# Fitting a minibinder to a type 1 fimbrial protein

Exposed β-strand edges pose a double chemical problem: their backbone groups need hydrogen-bond partners, while the side chains beside them mix greasy and polar surfaces. This site on a type 1 fimbrial protein from Pseudomonadota has such edges, along with a glycine-rich loop. A 66-residue minibinder meets it with two strands, a helix and connecting loops. All structures here, and all verdicts on whether binding rises, falls or holds, are computed rather than measured.

Target sequence: MKQFKIASAIALTLGLAIAGSASAQSSSGGTITFTGSVTDATCTVTGGTGTSGGTGNFSVALDQVDASVLSAAGVTANPKMFDVIIGGPGQGTCEDGKVASMSFLPSSIYIDAATGALSNALSGEATNTEIQLLDSTNAVIDLRMGAVAGMATIANNTATIPFTAQYLAVNGAATPGLVSTNVVYAVTYN

Starting binder: QIKANRIYLLALIPGKDSKEGKKRFKKLFKEVMKEIKEENKDDDNFKTSHTFTDKDGNVQTISLDD

Each mutant is made from the baseline, the best design so far, and compared with it. Mutations are always in the binder.

## A11V + F52V

Binder Ala11, in the first strand, lies against target Tyr167 and Val179, while binder Phe52, in the second, rests on target Gln64. Is A11V + F52V good or bad for predicted binding?

Very bad, so the baseline stays. Val11 adds contact with target Leu62, but Val52 only grazes the target. Branching at 11 may fit poorly, or the ring at 52 may be missed; this mutant cannot separate the two.

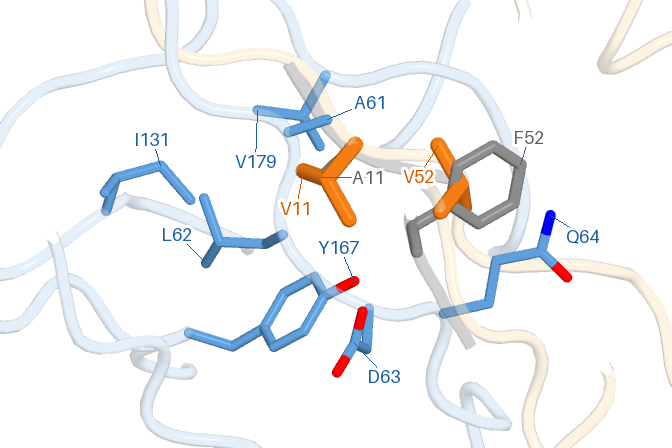
A11V + F52V near target Leu62, Gln64, Tyr167 and Val179, with old side chains gray, new ones orange and target residues blue. Throughout, dashed lines are the polar contacts of just the one model drawn; the discussion ignores those that don't recur across predictions.

## V32F + E39K

On the binder's helix, Val32 brushes target Ser180 and Glu39 hydrogen-bonds to target Asn57. Does predicted binding go up, go down or stay flat after V32F + E39K?

Far down, and the pair is dropped. Phe32 reaches target Leu122 and Ser180, but Lys39 finds no lasting partner, and binder Phe25 leaves target Leu178. The lost hydrogen bond or a helix nudged by the bulky ring could be responsible.

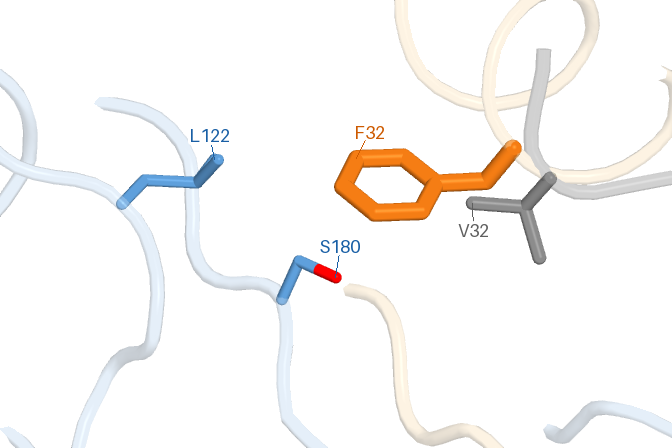
V32F beside target Leu122 and Ser180.

## L9I + K55L

Binder Leu9 sits among target Leu62, Ile131 and Thr181, and the loop backbone of binder Lys55 hydrogen-bonds to target Gln64. Does L9I + K55L reduce affinity?

No, predicted affinity increases, and this mutant becomes the baseline. Ile9 keeps the same partners, while Leu55 retains the backbone bond and now covers target Gln64, Val65 and Asp66. That added packing is a plausible cause, although neither mutation is tested alone.

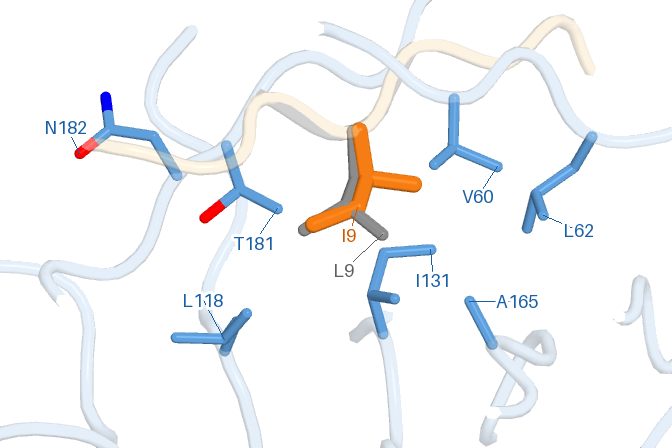
L9I among target Leu62, Ile131 and Thr181.

## N5P + P14A

Binder Asn5 hydrogen-bonds to target Thr39 and touches target Gly56 and Tyr185. Beyond the first strand, binder Pro14 leans on target Gln64. Is N5P + P14A a tighter or looser binder than the baseline?

Neither: modelled affinity is about equal, and the baseline stands. Pro5 gives up the Thr39 bond, while Ala14 gains backbone bonds with target Val65 and Ala67. Proline lacks the backbone NH that alanine offers, but the added flexibility may offset that gain.

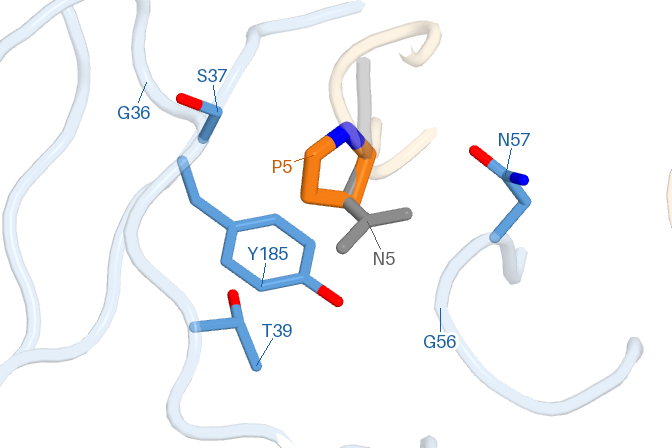
N5P near target Thr39, Gly56 and Tyr185.

## A11M + G15S

Binder Ala11 now touches target Leu62, Tyr167 and Val179, and binder Gly15 skims target Pro176. Does A11M + G15S help or harm predicted binding?

Neither, so it is not kept. Met11 extends to target Ala61 and Gln64 while losing its packing against Val179, and Ser15 settles on Pro176. A flexible, unbranched chain apparently finds room at 11, so size alone is unlikely to explain the earlier valine mutant.

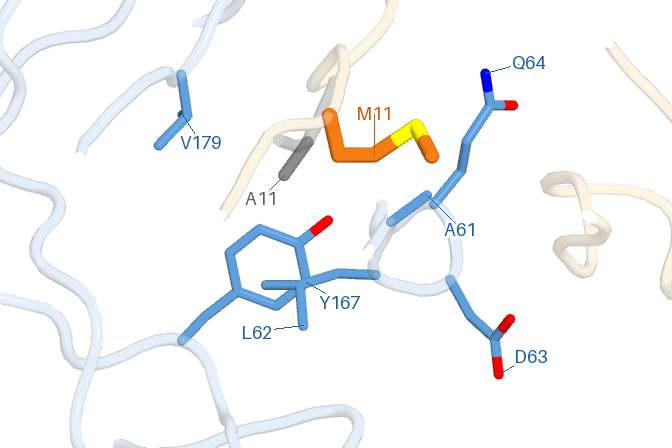
A11M among target Ala61, Leu62, Gln64 and Tyr167.

## N5P

Besides its bond to target Thr39, binder Asn5 pairs its backbone with that of target Tyr185. Is predicted binding up, down or flat with N5P alone?

Flat, leaving the baseline unchanged. Pro5 preserves the backbone pairing and the packing against target Gly56 and Tyr185. The Thr39 bond disappears and seems to be worth little.

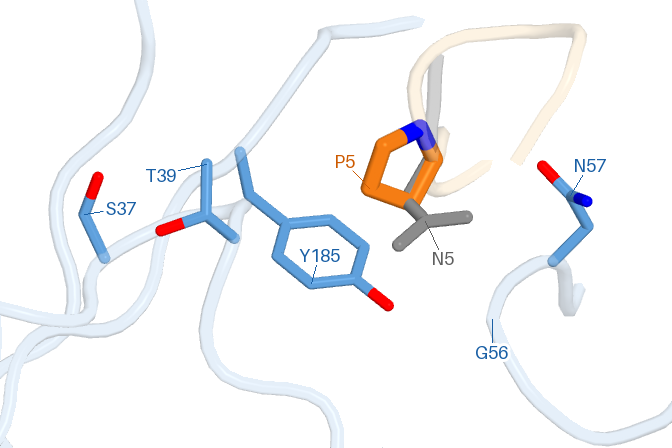
N5P beside target Thr39, Gly56, Asn57 and Tyr185.

## K47R

Binder Lys47 hydrogen-bonds to target Gly47, Gly48, Ser52 and Gly53. Does K47R weaken binding?

No, predicted affinity seems steady, and lysine stays. Arg47 makes only glancing contact with target Gly53. New hydrogen bonds elsewhere, from binder Leu12 to target Val65 and binder Asn40 to target Asn57, may compensate.

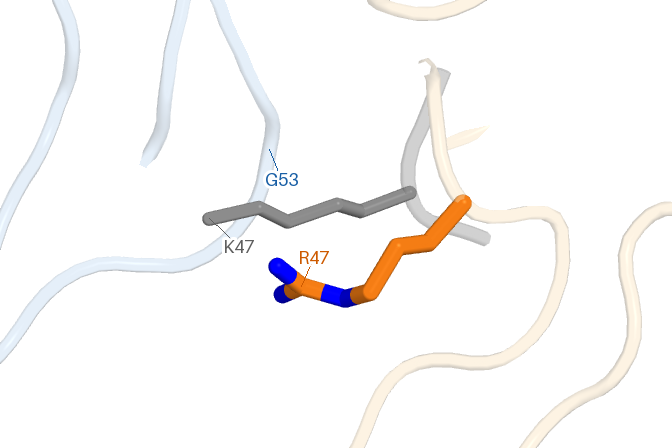
K47R near target Gly53, with the old binder laid onto the new pose.

## I36M

Binder Ile36 presses from the helix onto target Asn57 and Phe58. Does the I36M mutant bind more tightly or more loosely than the baseline?

Its computed affinity is about the same, so it is set aside. Met36 touches the same residues, suggesting that this patch accepts either hydrophobic shape.

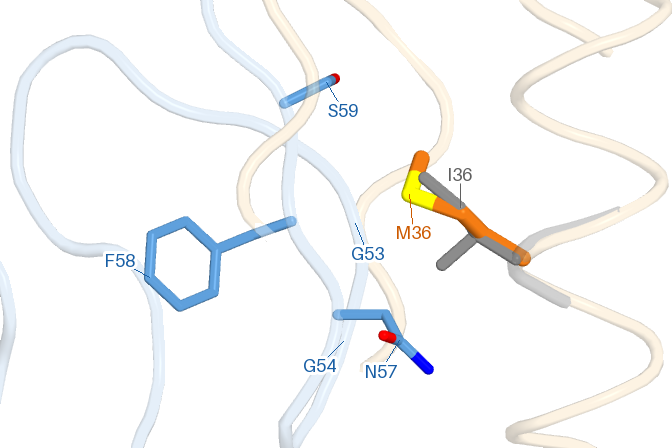
I36M against target Asn57 and Phe58.

## F52Y

The ring of binder Phe52 lies on target Gln64. Is adding a hydroxyl through F52Y good or bad for binding?

Neither, by prediction, and phenylalanine remains. Tyr52 rests on the same glutamine and makes no new hydrogen bond to the target. The ring probably supplies the useful contact in both cases.

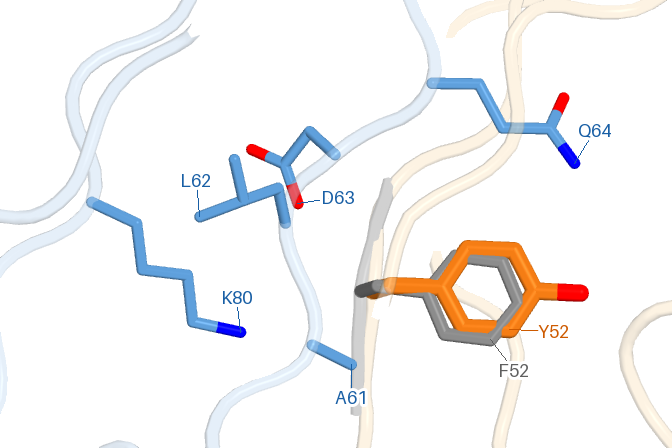
F52Y near target Asp63, Gln64 and Lys80.

## N5T + H50R

Binder Asn5 bonds to target Thr39. Binder His50, in the second strand, nestles among target Thr51, Ser52, Val60 and Ala61 and hydrogen-bonds to target Ser52 and Ser59. Does predicted binding rise, fall or hold after N5T + H50R?

It falls, and both mutations are discarded. Thr5 keeps the contacts that proline kept. Arg50 bonds to the backbone of target Gly50 but leaves target Ser59, Val60 and Ala61, and its charge comes close to target Lys80. Repulsion and lost contacts at 50 are plausible causes, though threonine's share is unknown.

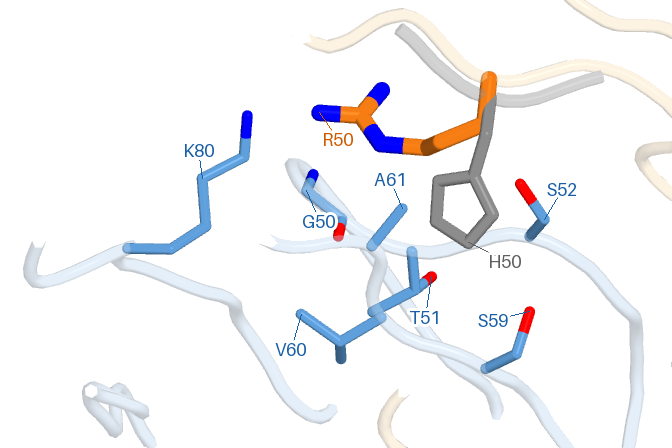
H50R among target Gly50, Ser52, Ser59 and Lys80.

## L12W

Binder Leu12 touches target Gln64 and Leu178, and its backbone bonds to target Tyr167. Does L12W lower affinity?

No, modelled affinity holds, as does the baseline. Trp12 keeps these contacts, while binder Arg24 loses its packing with target Leu178. The large ring reaches no new partner, which may explain why it adds nothing.

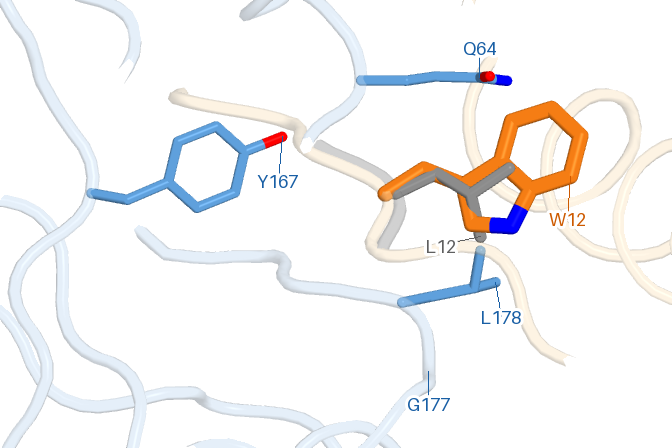
L12W beside target Gln64, Tyr167 and Leu178.

## L10F + I13V

Binder Leu10 lies against target Ser180, and binder Ile13 fills a pocket of target Val65, Ala67, Thr129, Tyr167 and Pro176. Relative to the baseline, is L10F + I13V tighter or looser?

It is predicted to be looser and is dropped. Both positions keep their backbone bonds, but Phe10 shifts from Ser180 to target Ser59, and the shorter Val13 no longer reaches Thr129. Poorer side-chain fit at either position could account for the loss.

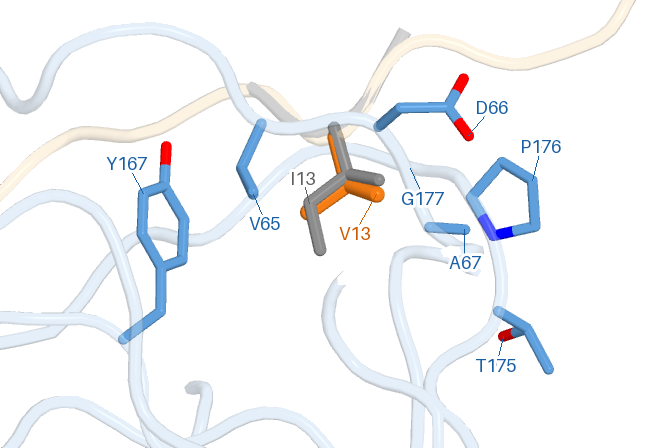
I13V among target Val65, Ala67, Tyr167 and Pro176.

## I7K + P14M

Binder Ile7 contacts target Phe58, Phe82, Phe104 and Tyr185, while binder Pro14 touches target Gln64. Is I7K + P14M good or bad for predicted binding?

Very bad, so the baseline is retained. Lys7 sits among the same phenylalanines, Met14 makes only faint contacts, and binder Arg6 loses hydrogen bonds to target Phe58 and Asn182. Burying a charge in a greasy pocket is the likeliest cost, although P14M may contribute.

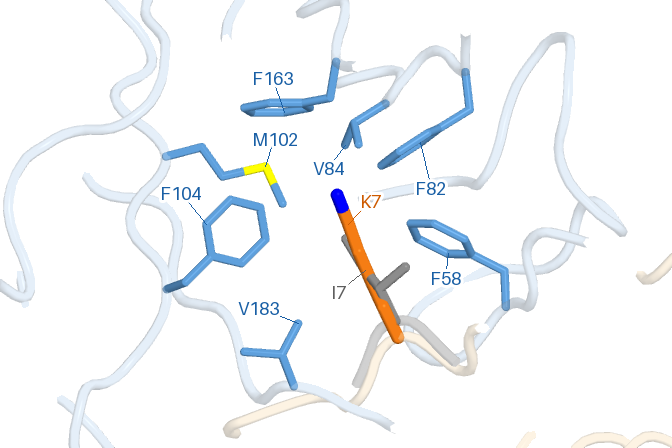
I7K among target Phe58, Phe82, Phe104 and Val183.

## F46G

Binder Phe46 covers Gly53 and Gly54 in the target's loop. With its side chain removed by F46G, is predicted binding up, down or flat?

Flat, and the mutation is not carried forward. Gly46 has no persistent target contact. The ring may contribute little, or gains elsewhere, such as binder Ile13 reaching target Leu70, may balance its loss.

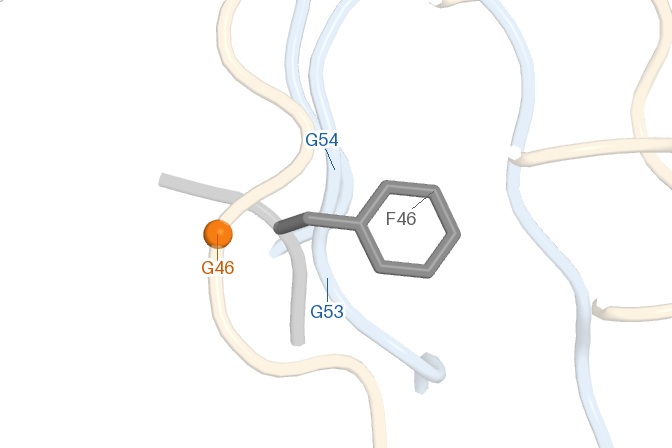
F46G beside target Gly53 and Gly54.

## N5P + K41P

Binder Asn5 contacts target Thr39, Gly56 and Tyr185, whereas binder Lys41, in the loop after the helix, has no regular target partner. Does N5P + K41P reduce affinity?

No, affinity is predicted to increase, making this the new baseline. Pro5 behaves as before and Pro41 also lacks a partner, but binder Asp43 now lies against target Gly54 and Thr55, and binder Met33 reaches target Gly53. Since N5P alone is neutral, K41P appears to make the difference, alone or together with Pro5. It may stiffen the loop in a favorable shape.

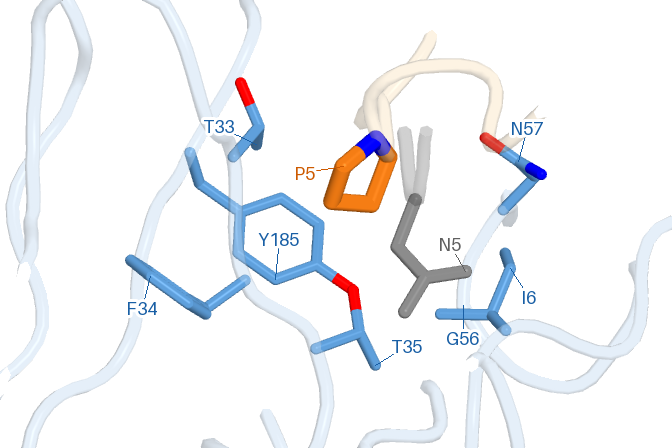
N5P near target Gly56, Asn57 and Tyr185.

## K47Y

Binder Lys47 bonds to the backbones of target Gly47, Gly48 and Gly53 and rests on target Ser52. Is K47Y a tighter or looser binder than the baseline?

Looser, by prediction, so lysine stays. Tyr47 holds on to Ser52 and Gly53 but loses the bonds to target Gly47 and Gly48. Arginine loses those without penalty on the earlier baseline, so contacts alone do not explain this result. A flexible, positive side chain may suit the position better.

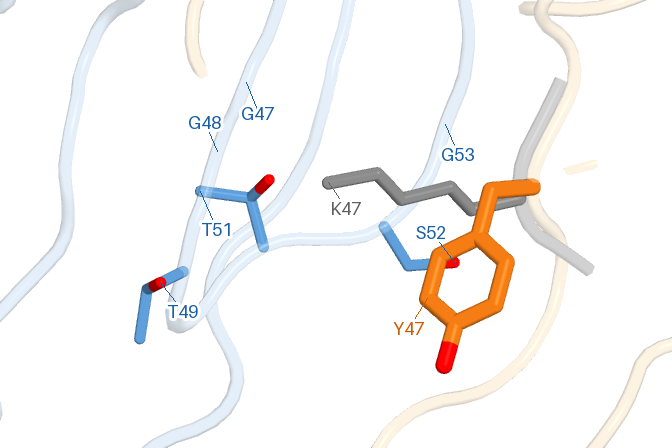
K47Y near target Gly47, Gly48, Ser52 and Gly53.

## H50Q

Binder His50 still sits among target Thr51, Ser52, Val60 and Ala61, now hydrogen-bonding to Ser52 and the Ala61 backbone. Is H50Q good or bad for predicted binding?

Good, and it joins the baseline. Gln50 retains these contacts and adds hydrogen bonds to target Ser59 and Lys80. Its neutral amide can both donate and accept hydrogen bonds, so it probably engages the lysine that arginine would repel, with a more adaptable reach than histidine's.

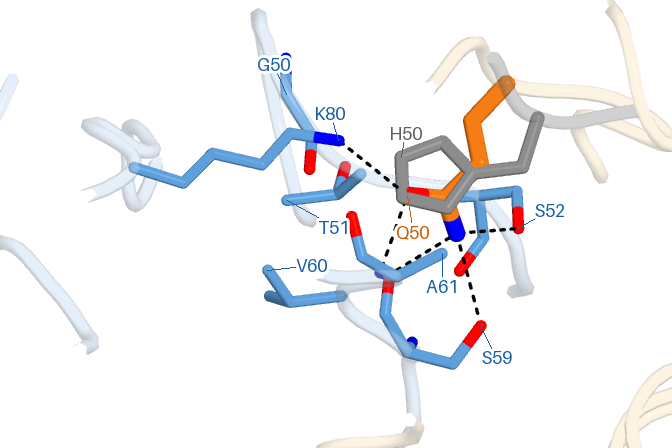
H50Q among target Ser52, Ser59, Ala61 and Lys80.

## What this target wants from a binder

The best design carries N5P + L9I + K41P + H50Q + K55L and is predicted to bind far better than the start.

Final binder: QIKAPRIYILALIPGKDSKEGKKRFKKLFKEVMKEIKEENPDDDNFKTSQTFTDLDGNVQTISLDD

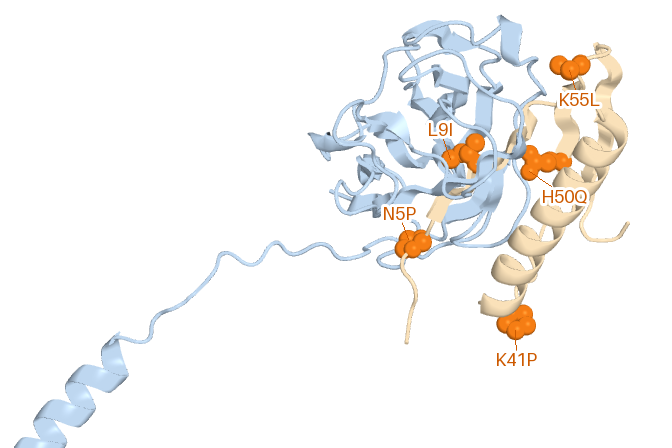
The final complex, with the target pale blue, the binder pale orange and side chains that differ from the start as orange spheres.

The predictions favor a binder strand, residues 6 to 13, whose backbone pairs with target Phe58 to Leu62 on one side and target Gly177 to Val183 on the other. Its inward-facing side chains are hydrophobic: Ile7 in the phenylalanine cluster, Ile9 against target Ile131, and Ile13 reaching target Thr129. Alanine suffices at 11, and methionine is tolerated.

Elsewhere on the binder, they favor a neutral amide at 50, an aromatic ring at 52, and lysine or arginine at 47. Leu55 and Pro41 each arrive in a favorable pair. Binder positions 5, 12, 36 and 46 accept the single mutations tried.

The predictions argue against tyrosine at 47. With less certainty, because the mutations come in pairs, they also argue against charge at 7, positive charge beside target Lys80, and the combinations A11V + F52V, V32F + E39K and L10F + I13V.